The binder covers one face of the target's β-sheet, where hydrophobic side chains lie among charged and polar ones, and extends onto the N-terminal tail and a neighbouring helix. The target is known as Conserved domain protein, and the sequence here may be a single domain of it.

Target sequence: MKMAKETIYRYSLRTASNCWLGEVILTDSKEFFAMTDWGNFNYCWSIQEDIRKFILHLDEDYFSRKMFQSVSYQCSTKKMEDCCKRFASKVLPALKEAIKKELVNTEE

The starting design, a minibinder of 91 residues: SFEVLERIKRRLERAARPLSDKVEVEVLPSRPDIVLFRITVYDPEGRKIRIPFMMIRDRDTDPDGERSGRRLAKFAVDRVRARLARGRDDP

Predicted complex (target, then binder):
């Protein structure tokens, strides 16, 4: 079997109280993979920028809309939209902090 | 195992083939219990649409990956069909 050669960035996210929140994987091909207490989502951005730096500048509303867009093929209910909002509110801040810590360490 | 992942990859390819003239399925590096797939399909104009998927393996209850593979193929077909109807997402 042929496996893709890809650089990936893996983050095990935790809440401020040190409870497991989820696992996020980013790729140099601008892919996002998440398995979290607040849902499982996948997305691919059409961007030239480093996906980690791109994510650092996202706001929660934009992120929530992209997660909702990724699942709307089967379910475009208000309930699903609210789930995406909750996902974004919990995961994006934690992911940004993890990315910031990684980038500071690699610049030393 | 390698054989299980190859079987799932082929299942995804077969499931998506009626939707696109060309289908590529790639396995991405990950952890033993999490398998990442990338499905690439092409719209009628030849534009590339890349769709990421994640599969969580439960080796104890699904050692050959058949249950997970069937579920993933269903998700993949639905998402591929929706993305072909909508096109590529904006940045």
């Amino acid at each position: 079997m042929k496996m893709a050669k890809e650089t990936i960035y893996r983050y095990s996210l935790r809440t401020a109280s040190n409870c497991w929140l989820g696992e996020v994987i980013l790729t140099d091909s601008k892919e996002f993979f998440a398995m979290t207490d607040w849902g499982n989502f996948n997305y691919c951005w059409s961007i030239q920028e480093d996906i980690r730096k791109f994510i650092l500048h996202l706001d929660e509303d934009y992120f929530s809309r992209k997660m909702f867009q990724s699942v709307s093929y089967q379910c475009s209910t208000k309930k699903m939209e609210d789930c995406c909002k909750r996902f974004a509110s919990k995961v994006l801040p934690a992911l940004k902090e993890a990315i910031k810590k990684e980038l500071v360490n690699t610049e030393e | 195992s390698f054989e299980v992942l190859e079987r799932i990859k082929r299942r995804l390819e077969r499931a998506a083939r009626p939707l696109s003239d060309k289908v590529e399925v790639e396995v991405l590096p990950s952890r033993p219990d999490i398998v990442l797939f990338r499905i690439t399909v092409y719209d009628p104009e030849g534009r590339k649409i890349r769709i990421p998927f994640m599969m969580i393996r439960d080796r104890d209850t699904d050692p050959d990956g058949e249950r997970s593979g069937r579920r993933l193929a269903k998700f993949a077909v639905d998402r591929v069909r929706a993305r072909l109807a909508r096109g590529r997402d904006d940045p």

All structures and binding effects here come from computation, and none is an experimental finding.

At the start, the binder's first helix rests on target M1, and binder V27, in the first strand, makes a backbone hydrogen bond with target A4. The second and third strands lie across target I25, F33 and M35, and the second helix meets target Y73. Every edit is to the binder, and each mutant is built on the best design so far and compared with it.

The first mutant carries F53→V, in the third strand, where the phenylalanine only grazes target F33 and N42. Against the starting design, F53→V is predicted to give a better binder. Valine has the same faint contacts, but binder P29 now rests on target E6 and binder R79 hydrogen bonds to the backbone of target N42. A smaller, β-branched residue suits a strand and may let the surrounding structure settle against the target. V53 is carried forward.

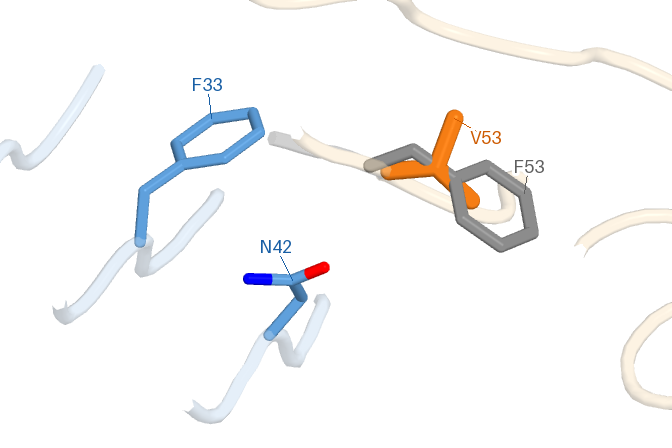
F53→V beside target F33 and N42, with the old side chain in gray, the new one in orange and the target's residues in blue. Each close-up shows one of several predicted models, with close polar atoms joined by dashes; a bond that most other predictions lack is treated as absent in the text.

R38→K edits the second strand. The arginine forms salt bridges with target E6 and E31, lies against that E31 and hydrogen bonds to target S29. Note on R38→K: predicted binding goes down. Lysine keeps both salt bridges but lacks the bond to target S29. Elsewhere, binder L28 leaves target F33 and binder R31 loses its salt bridge with target E23, while binder M54 and R79 pick up new contacts. Charge alone seems insufficient here, probably because arginine's longer, forked side chain can reach several partners at once. R38 stays.

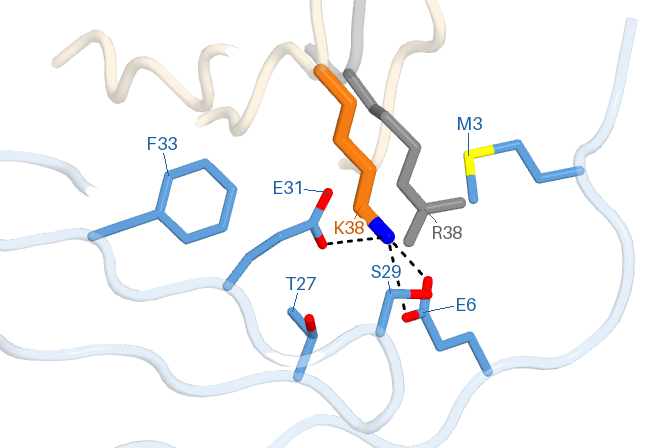
R38→K among target E6, S29, E31 and F33.

In the second helix, D78→N removes the charge from an aspartate that rests on target Y73. Against the target, this makes for an essentially unchanged binder in the prediction. Asparagine sits on the same tyrosine, which suggests that the contact depends little on the negative charge. The best design so far keeps D78.

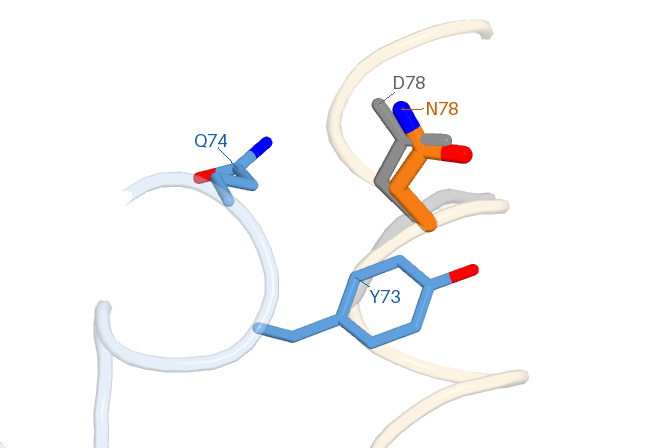
D78→N next to target Y73 and Q74.

The next mutant is L36→I, at a second-strand leucine that nestles against target I25 and F33. Against the best design so far, it is predicted to be a far poorer binder. The mutant has no reliable modelled placement on the target, so its contacts cannot be read. Isoleucine matches leucine in size and hydrophobicity but branches closer to the backbone, so this patch likely selects for shape. L36 is retained.

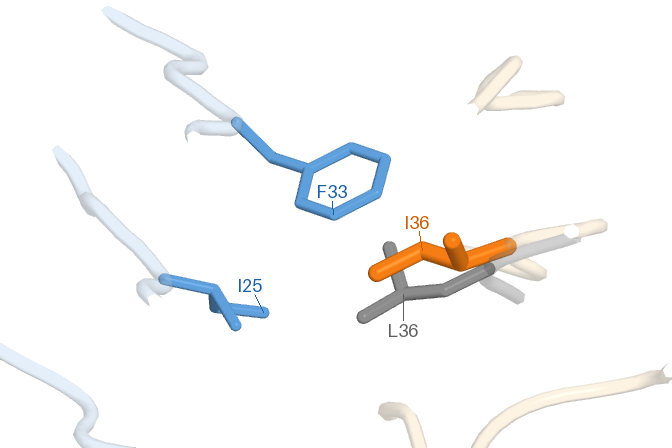
L36→I with target I25 and F33.

P52→A replaces a third-strand proline whose ring fits against target F33, N42, Y43 and C44. Note on P52→A: modelled binding goes down. Alanine reaches target E31 and F33 but misses the stretch from N42 to C44, and binder M54 comes off target M35. The ring appears to fill a space between target strands that a methyl group cannot span. The edit is dropped.

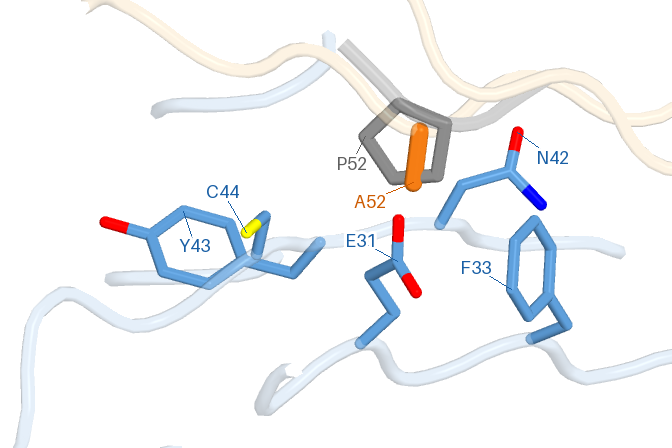
P52→A among target E31, F33, N42, Y43 and C44.

Further along that strand, I56→S puts a small polar residue in place of an isoleucine touching target M35. Against the target, I56→S makes for a binder of about the same predicted strength. Serine finds no lasting partner, so the isoleucine's contact looks dispensable, perhaps because binder M54 also covers that methionine. I56 remains in the best design so far.

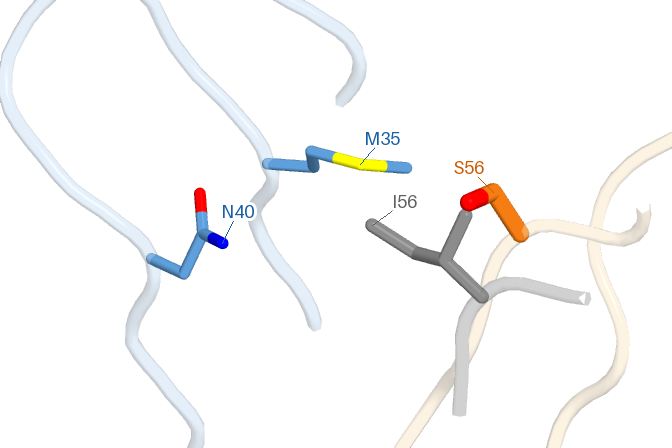
I56→S near target M35 and N40.

One mutant pairs R38→K with A82→L. The arginine engages target E6, S29 and E31, and the alanine, in the second helix, sits against target Y73. Together the edits are predicted to leave the design a much poorer binder, and no dependable complex emerges. R38→K alone costs less, which suggests that the leucine adds to the damage, possibly by crowding the tyrosine, although A82→L is not tested by itself. Neither edit is kept.

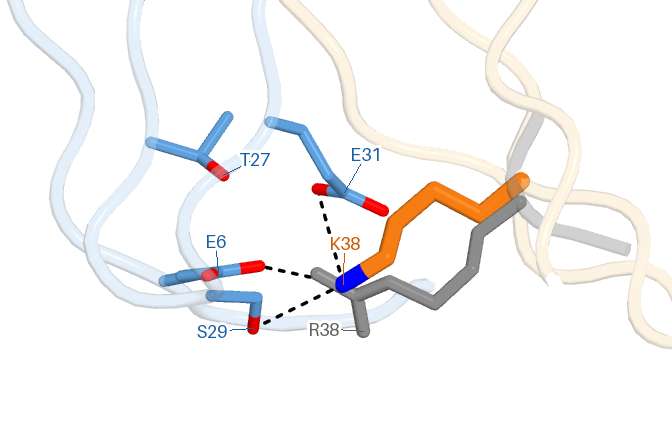
The R38→K edit of this pair, with target E6, T27, S29 and E31.

P52→Q and M54→F come together in the third strand. The proline contacts target F33, N42, Y43 and C44, and the methionine lies on target F33, M35 and N40. Note on this pair: computed binding goes down sharply. The binder's position is too uncertain to assign new contacts. A longer polar side chain and a rigid aromatic ring could each disturb the close fit around target F33, and their effects cannot be separated. Both are discarded.

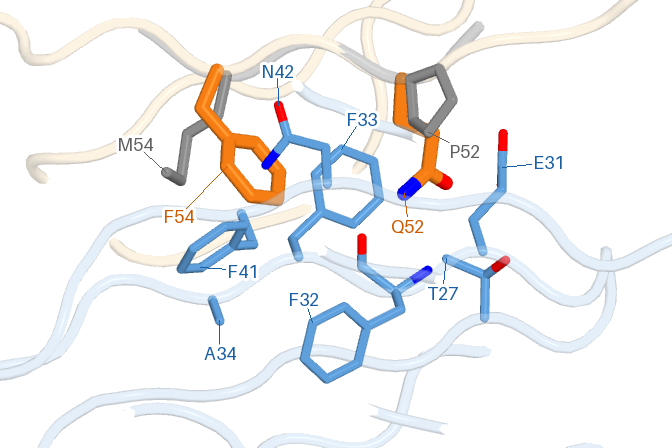
P52→Q and M54→F, laid onto the earlier design's pose, near target E31, F33, A34, F41 and N42.

R38→G removes the side chain that reaches target E6, S29 and E31. Against the target, it is expected to make for a far worse binder, with no trustworthy bound arrangement. The loss exceeds that with lysine, as would follow if lysine preserves part of the polar network and glycine none of it. Glycine may also loosen the strand. The arginine stays.

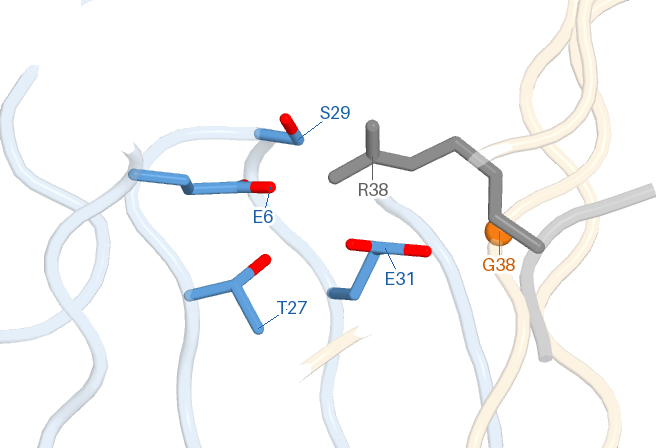
R38→G facing target E6, T27, S29 and E31.

The next mutant combines F75→E and D78→L in the second helix. The phenylalanine only brushes target N42, Y73 and Q74, while the aspartate rests on target Y73. Against the best design so far, the pair is predicted to give a better binder. Both new side chains lie against target Y73, though binder P29 parts from target E6 and binder I56 from target M35. Leucine plausibly offers the ring a more hydrophobic surface, while glutamate can present its methylenes and keep its charge near water. Neither edit is isolated, so the credit belongs to the pair, and both are carried forward.

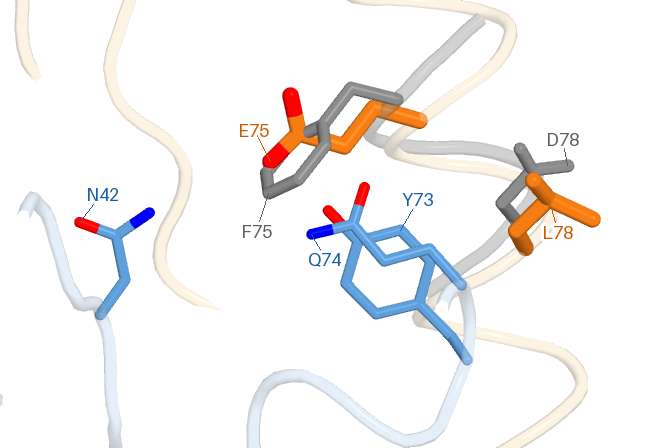
F75→E and D78→L around target N42, Y73 and Q74.

S30→Q lengthens a first-strand serine that is just within reach of target R10. Note on S30→Q: predicted binding goes down. Glutamine skims target I8, R10 and I25 without settling on any, while binder E26 gains a contact with target K2 and binder I56 returns to target M35. These contacts do not explain the decline. S30 is kept.

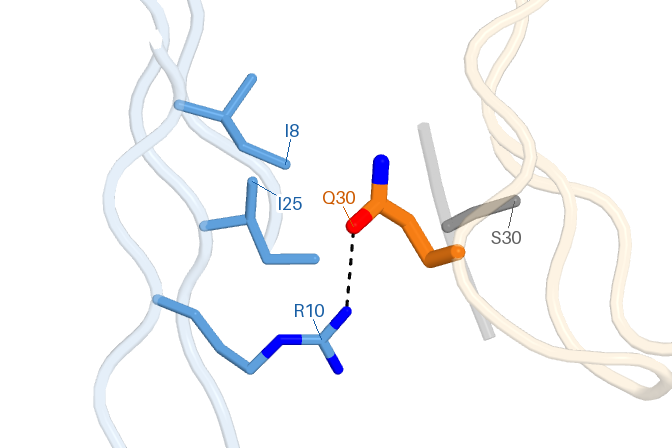
S30→Q alongside target I8, R10 and I25.

R79→H changes a second-helix arginine that now lies along target Y73 and hydrogen bonds to the backbone of target S70. Against the target, R79→H makes for a worse binder in the model. Histidine still touches the tyrosine, but the backbone bond is gone and binder R86 no longer rests on target Q69. The shorter side chain probably cannot serve both of arginine's partners. The edit is not taken up.

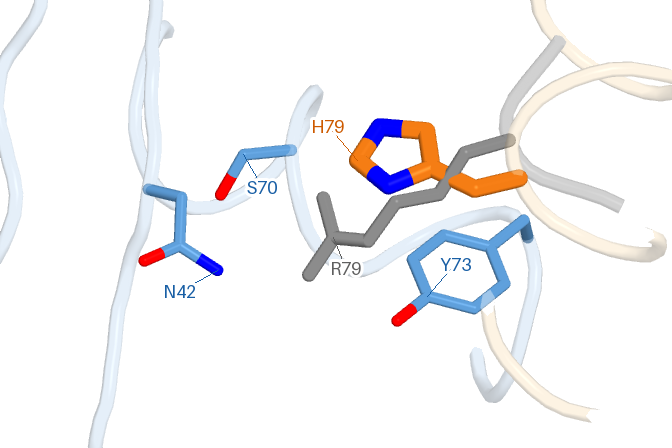
R79→H with target N42, S70 and Y73.

P52→A is tried again, now alongside binder E75 and L78, with the proline still seated on target F33, N42, Y43 and C44. Against the best design so far, it is predicted to leave a far poorer binder. Alanine holds only target F33, and a regained contact between binder I56 and target M35 does not compensate. The penalty is larger than before, and the likely cause is again lost packing on target N42 to C44, this time without target E31 as a substitute. P52 stays.

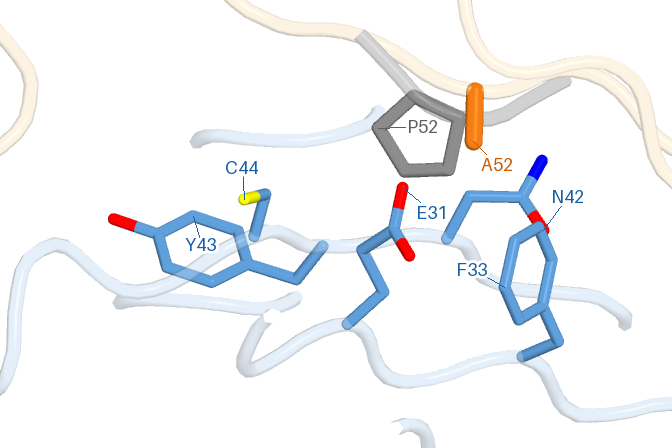
P52→A in the newer background, with target E31, F33, N42, Y43 and C44.

P29→L replaces a first-strand proline that has only glancing contact with target A4, E6, I8 and R10. Note on P29→L: predicted binding goes up by a wide margin. Leucine itself does no more than brush target R10 and I25. Binder M54 trades target N40 for F33, while binder R50 leaves target C44 and binder A82 leaves target Y73. Direct contacts hardly account for so large a gain. One possibility is that removing proline restores a backbone NH and lets the strand take a more regular shape, improving how the sheet sits. L29 is carried forward.

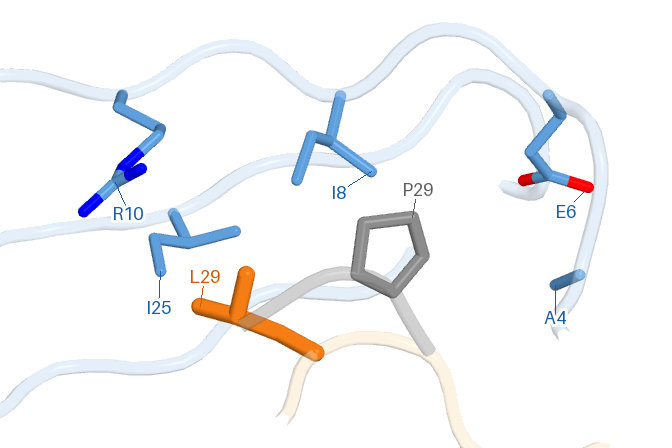
P29→L near target A4, E6, I8, R10 and I25.

In the first helix, F2→I edits a phenylalanine that by now touches target M1 only lightly. Against the target, it makes for much the same binder, as modelled. Isoleucine is just as loosely associated with that methionine, so this peripheral site seems to accept either hydrophobic shape. F2 remains.

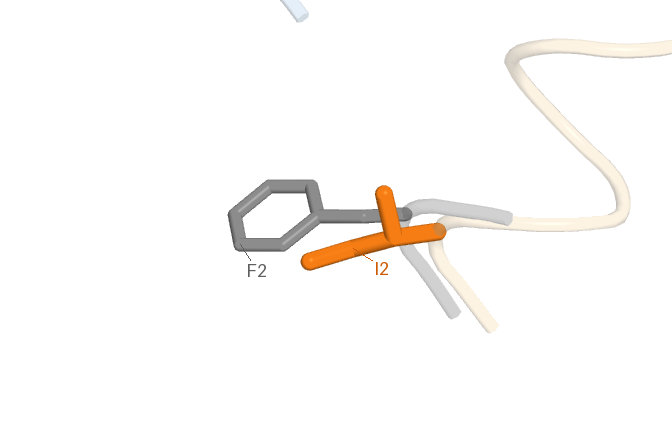
F2→I, with no target residue close enough to be drawn.

R79→F puts an aromatic ring in place of the arginine that spans target Y73 and the backbone of target S70. Against the best design so far, the mutant is predicted to be a much poorer binder. Phenylalanine meets the tyrosine but cannot donate the hydrogen bond. Binder E75 also loses both its packing and a hydrogen bond with target Y73, and bonds to target Q74 instead. Taken with the histidine mutant, this suggests that touching the tyrosine is not enough and that arginine's reach to the backbone matters. R79 is retained.

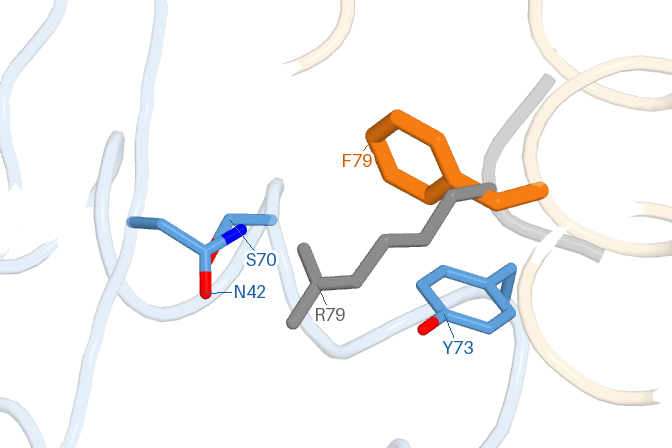
R79→F beside target N42, S70 and Y73.

E45→D shortens a loop glutamate that has no persistent contact with the target. Note on E45→D: computed binding stays about where it is. Aspartate has no steady partner either, and a conservative swap away from the interface presumably has little to act on. The design keeps E45.

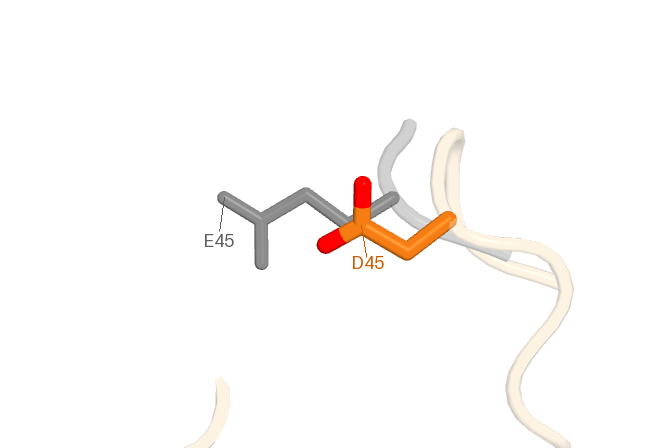
E45→D, with no target residue near enough to appear.

L36→K places a charged side chain where the leucine rests on target F33. Against the target, this is predicted to make for a far worse binder, and the model gives no credible docking. Burying an amine against a hydrophobic patch would cost its hydration, a likely problem at a site that does not even tolerate isoleucine. L36 stays.

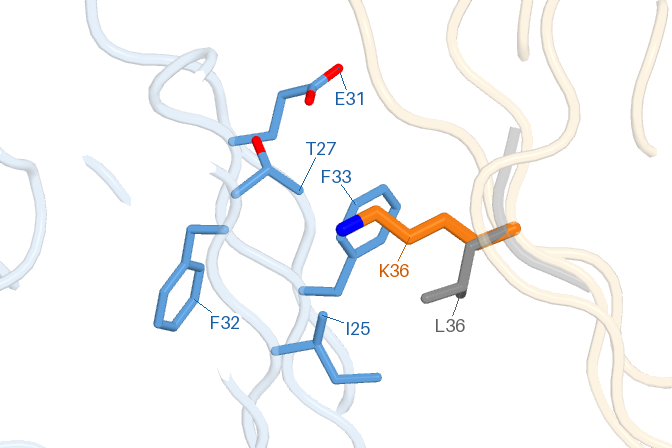
L36→K, laid onto the earlier design's pose, with target I25, T27, E31, F32 and F33.

L36→F and P52→V edit two residues that share target F33, with the proline also meeting target N42, Y43 and C44. Against the best design so far, the pair is predicted to leave a much poorer binder. No well-defined complex is available to inspect. Both replacements are hydrophobic, so a mismatch of size or shape is the likelier cause, in line with the single edits at these sites, but the blame cannot be divided. Neither is kept.

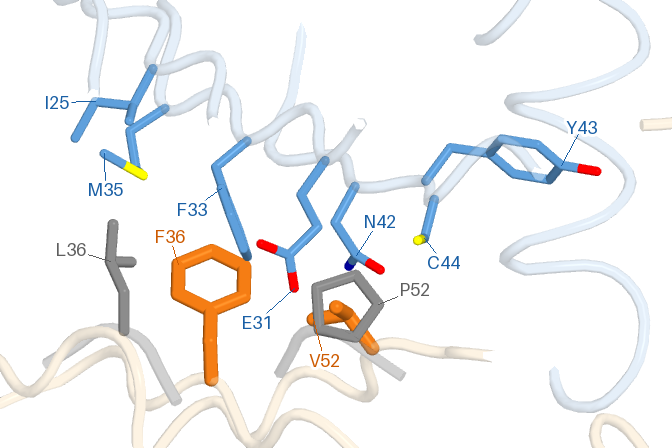
L36→F and P52→V among target I25, F33, M35, N42, Y43 and C44.

The best design overall is the P29→L mutant, which also carries F53→V, F75→E and D78→L. It is predicted to bind far better than the start, and its interface is modelled with confidence.

Final sequence: SFEVLERIKRRLERAARPLSDKVEVEVLLSRPDIVLFRITVYDPEGRKIRIPVMMIRDRDTDPDGERSGRRLAKEAVLRVRARLARGRDDP

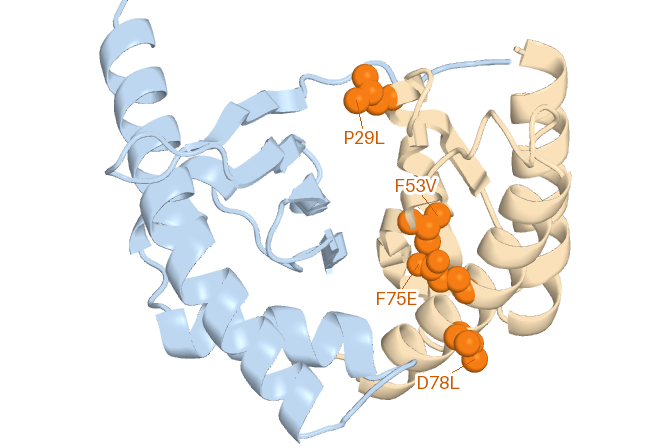
The whole final complex, with the target in pale blue, the binder in pale orange and the side chains that differ from the start as orange spheres.

The predictions favor a closely fitted hydrophobic centre over target F33: leucine at binder position 36 and proline at 52, whose ring also covers target N42 to C44. Binder M54 packs beside them, though its own contribution is not isolated. Around this centre they favor arginine at binder position 38, for target E6, S29 and E31, and at 79, for target Y73 and the backbone of S70. Binder E75 and L78 are favored as a pair against that tyrosine. Leucine at binder position 29 and valine at 53 are also preferred despite little direct contact, perhaps for the way they shape the strands.

The substitutions tried at binder positions 2, 45 and 56 make little predicted difference. The changes to avoid, on these predictions, are β-branching or a positive charge at binder position 36, trimming the proline at 52, and replacing the arginine at 38 or 79, even with a residue that keeps its charge or its packing.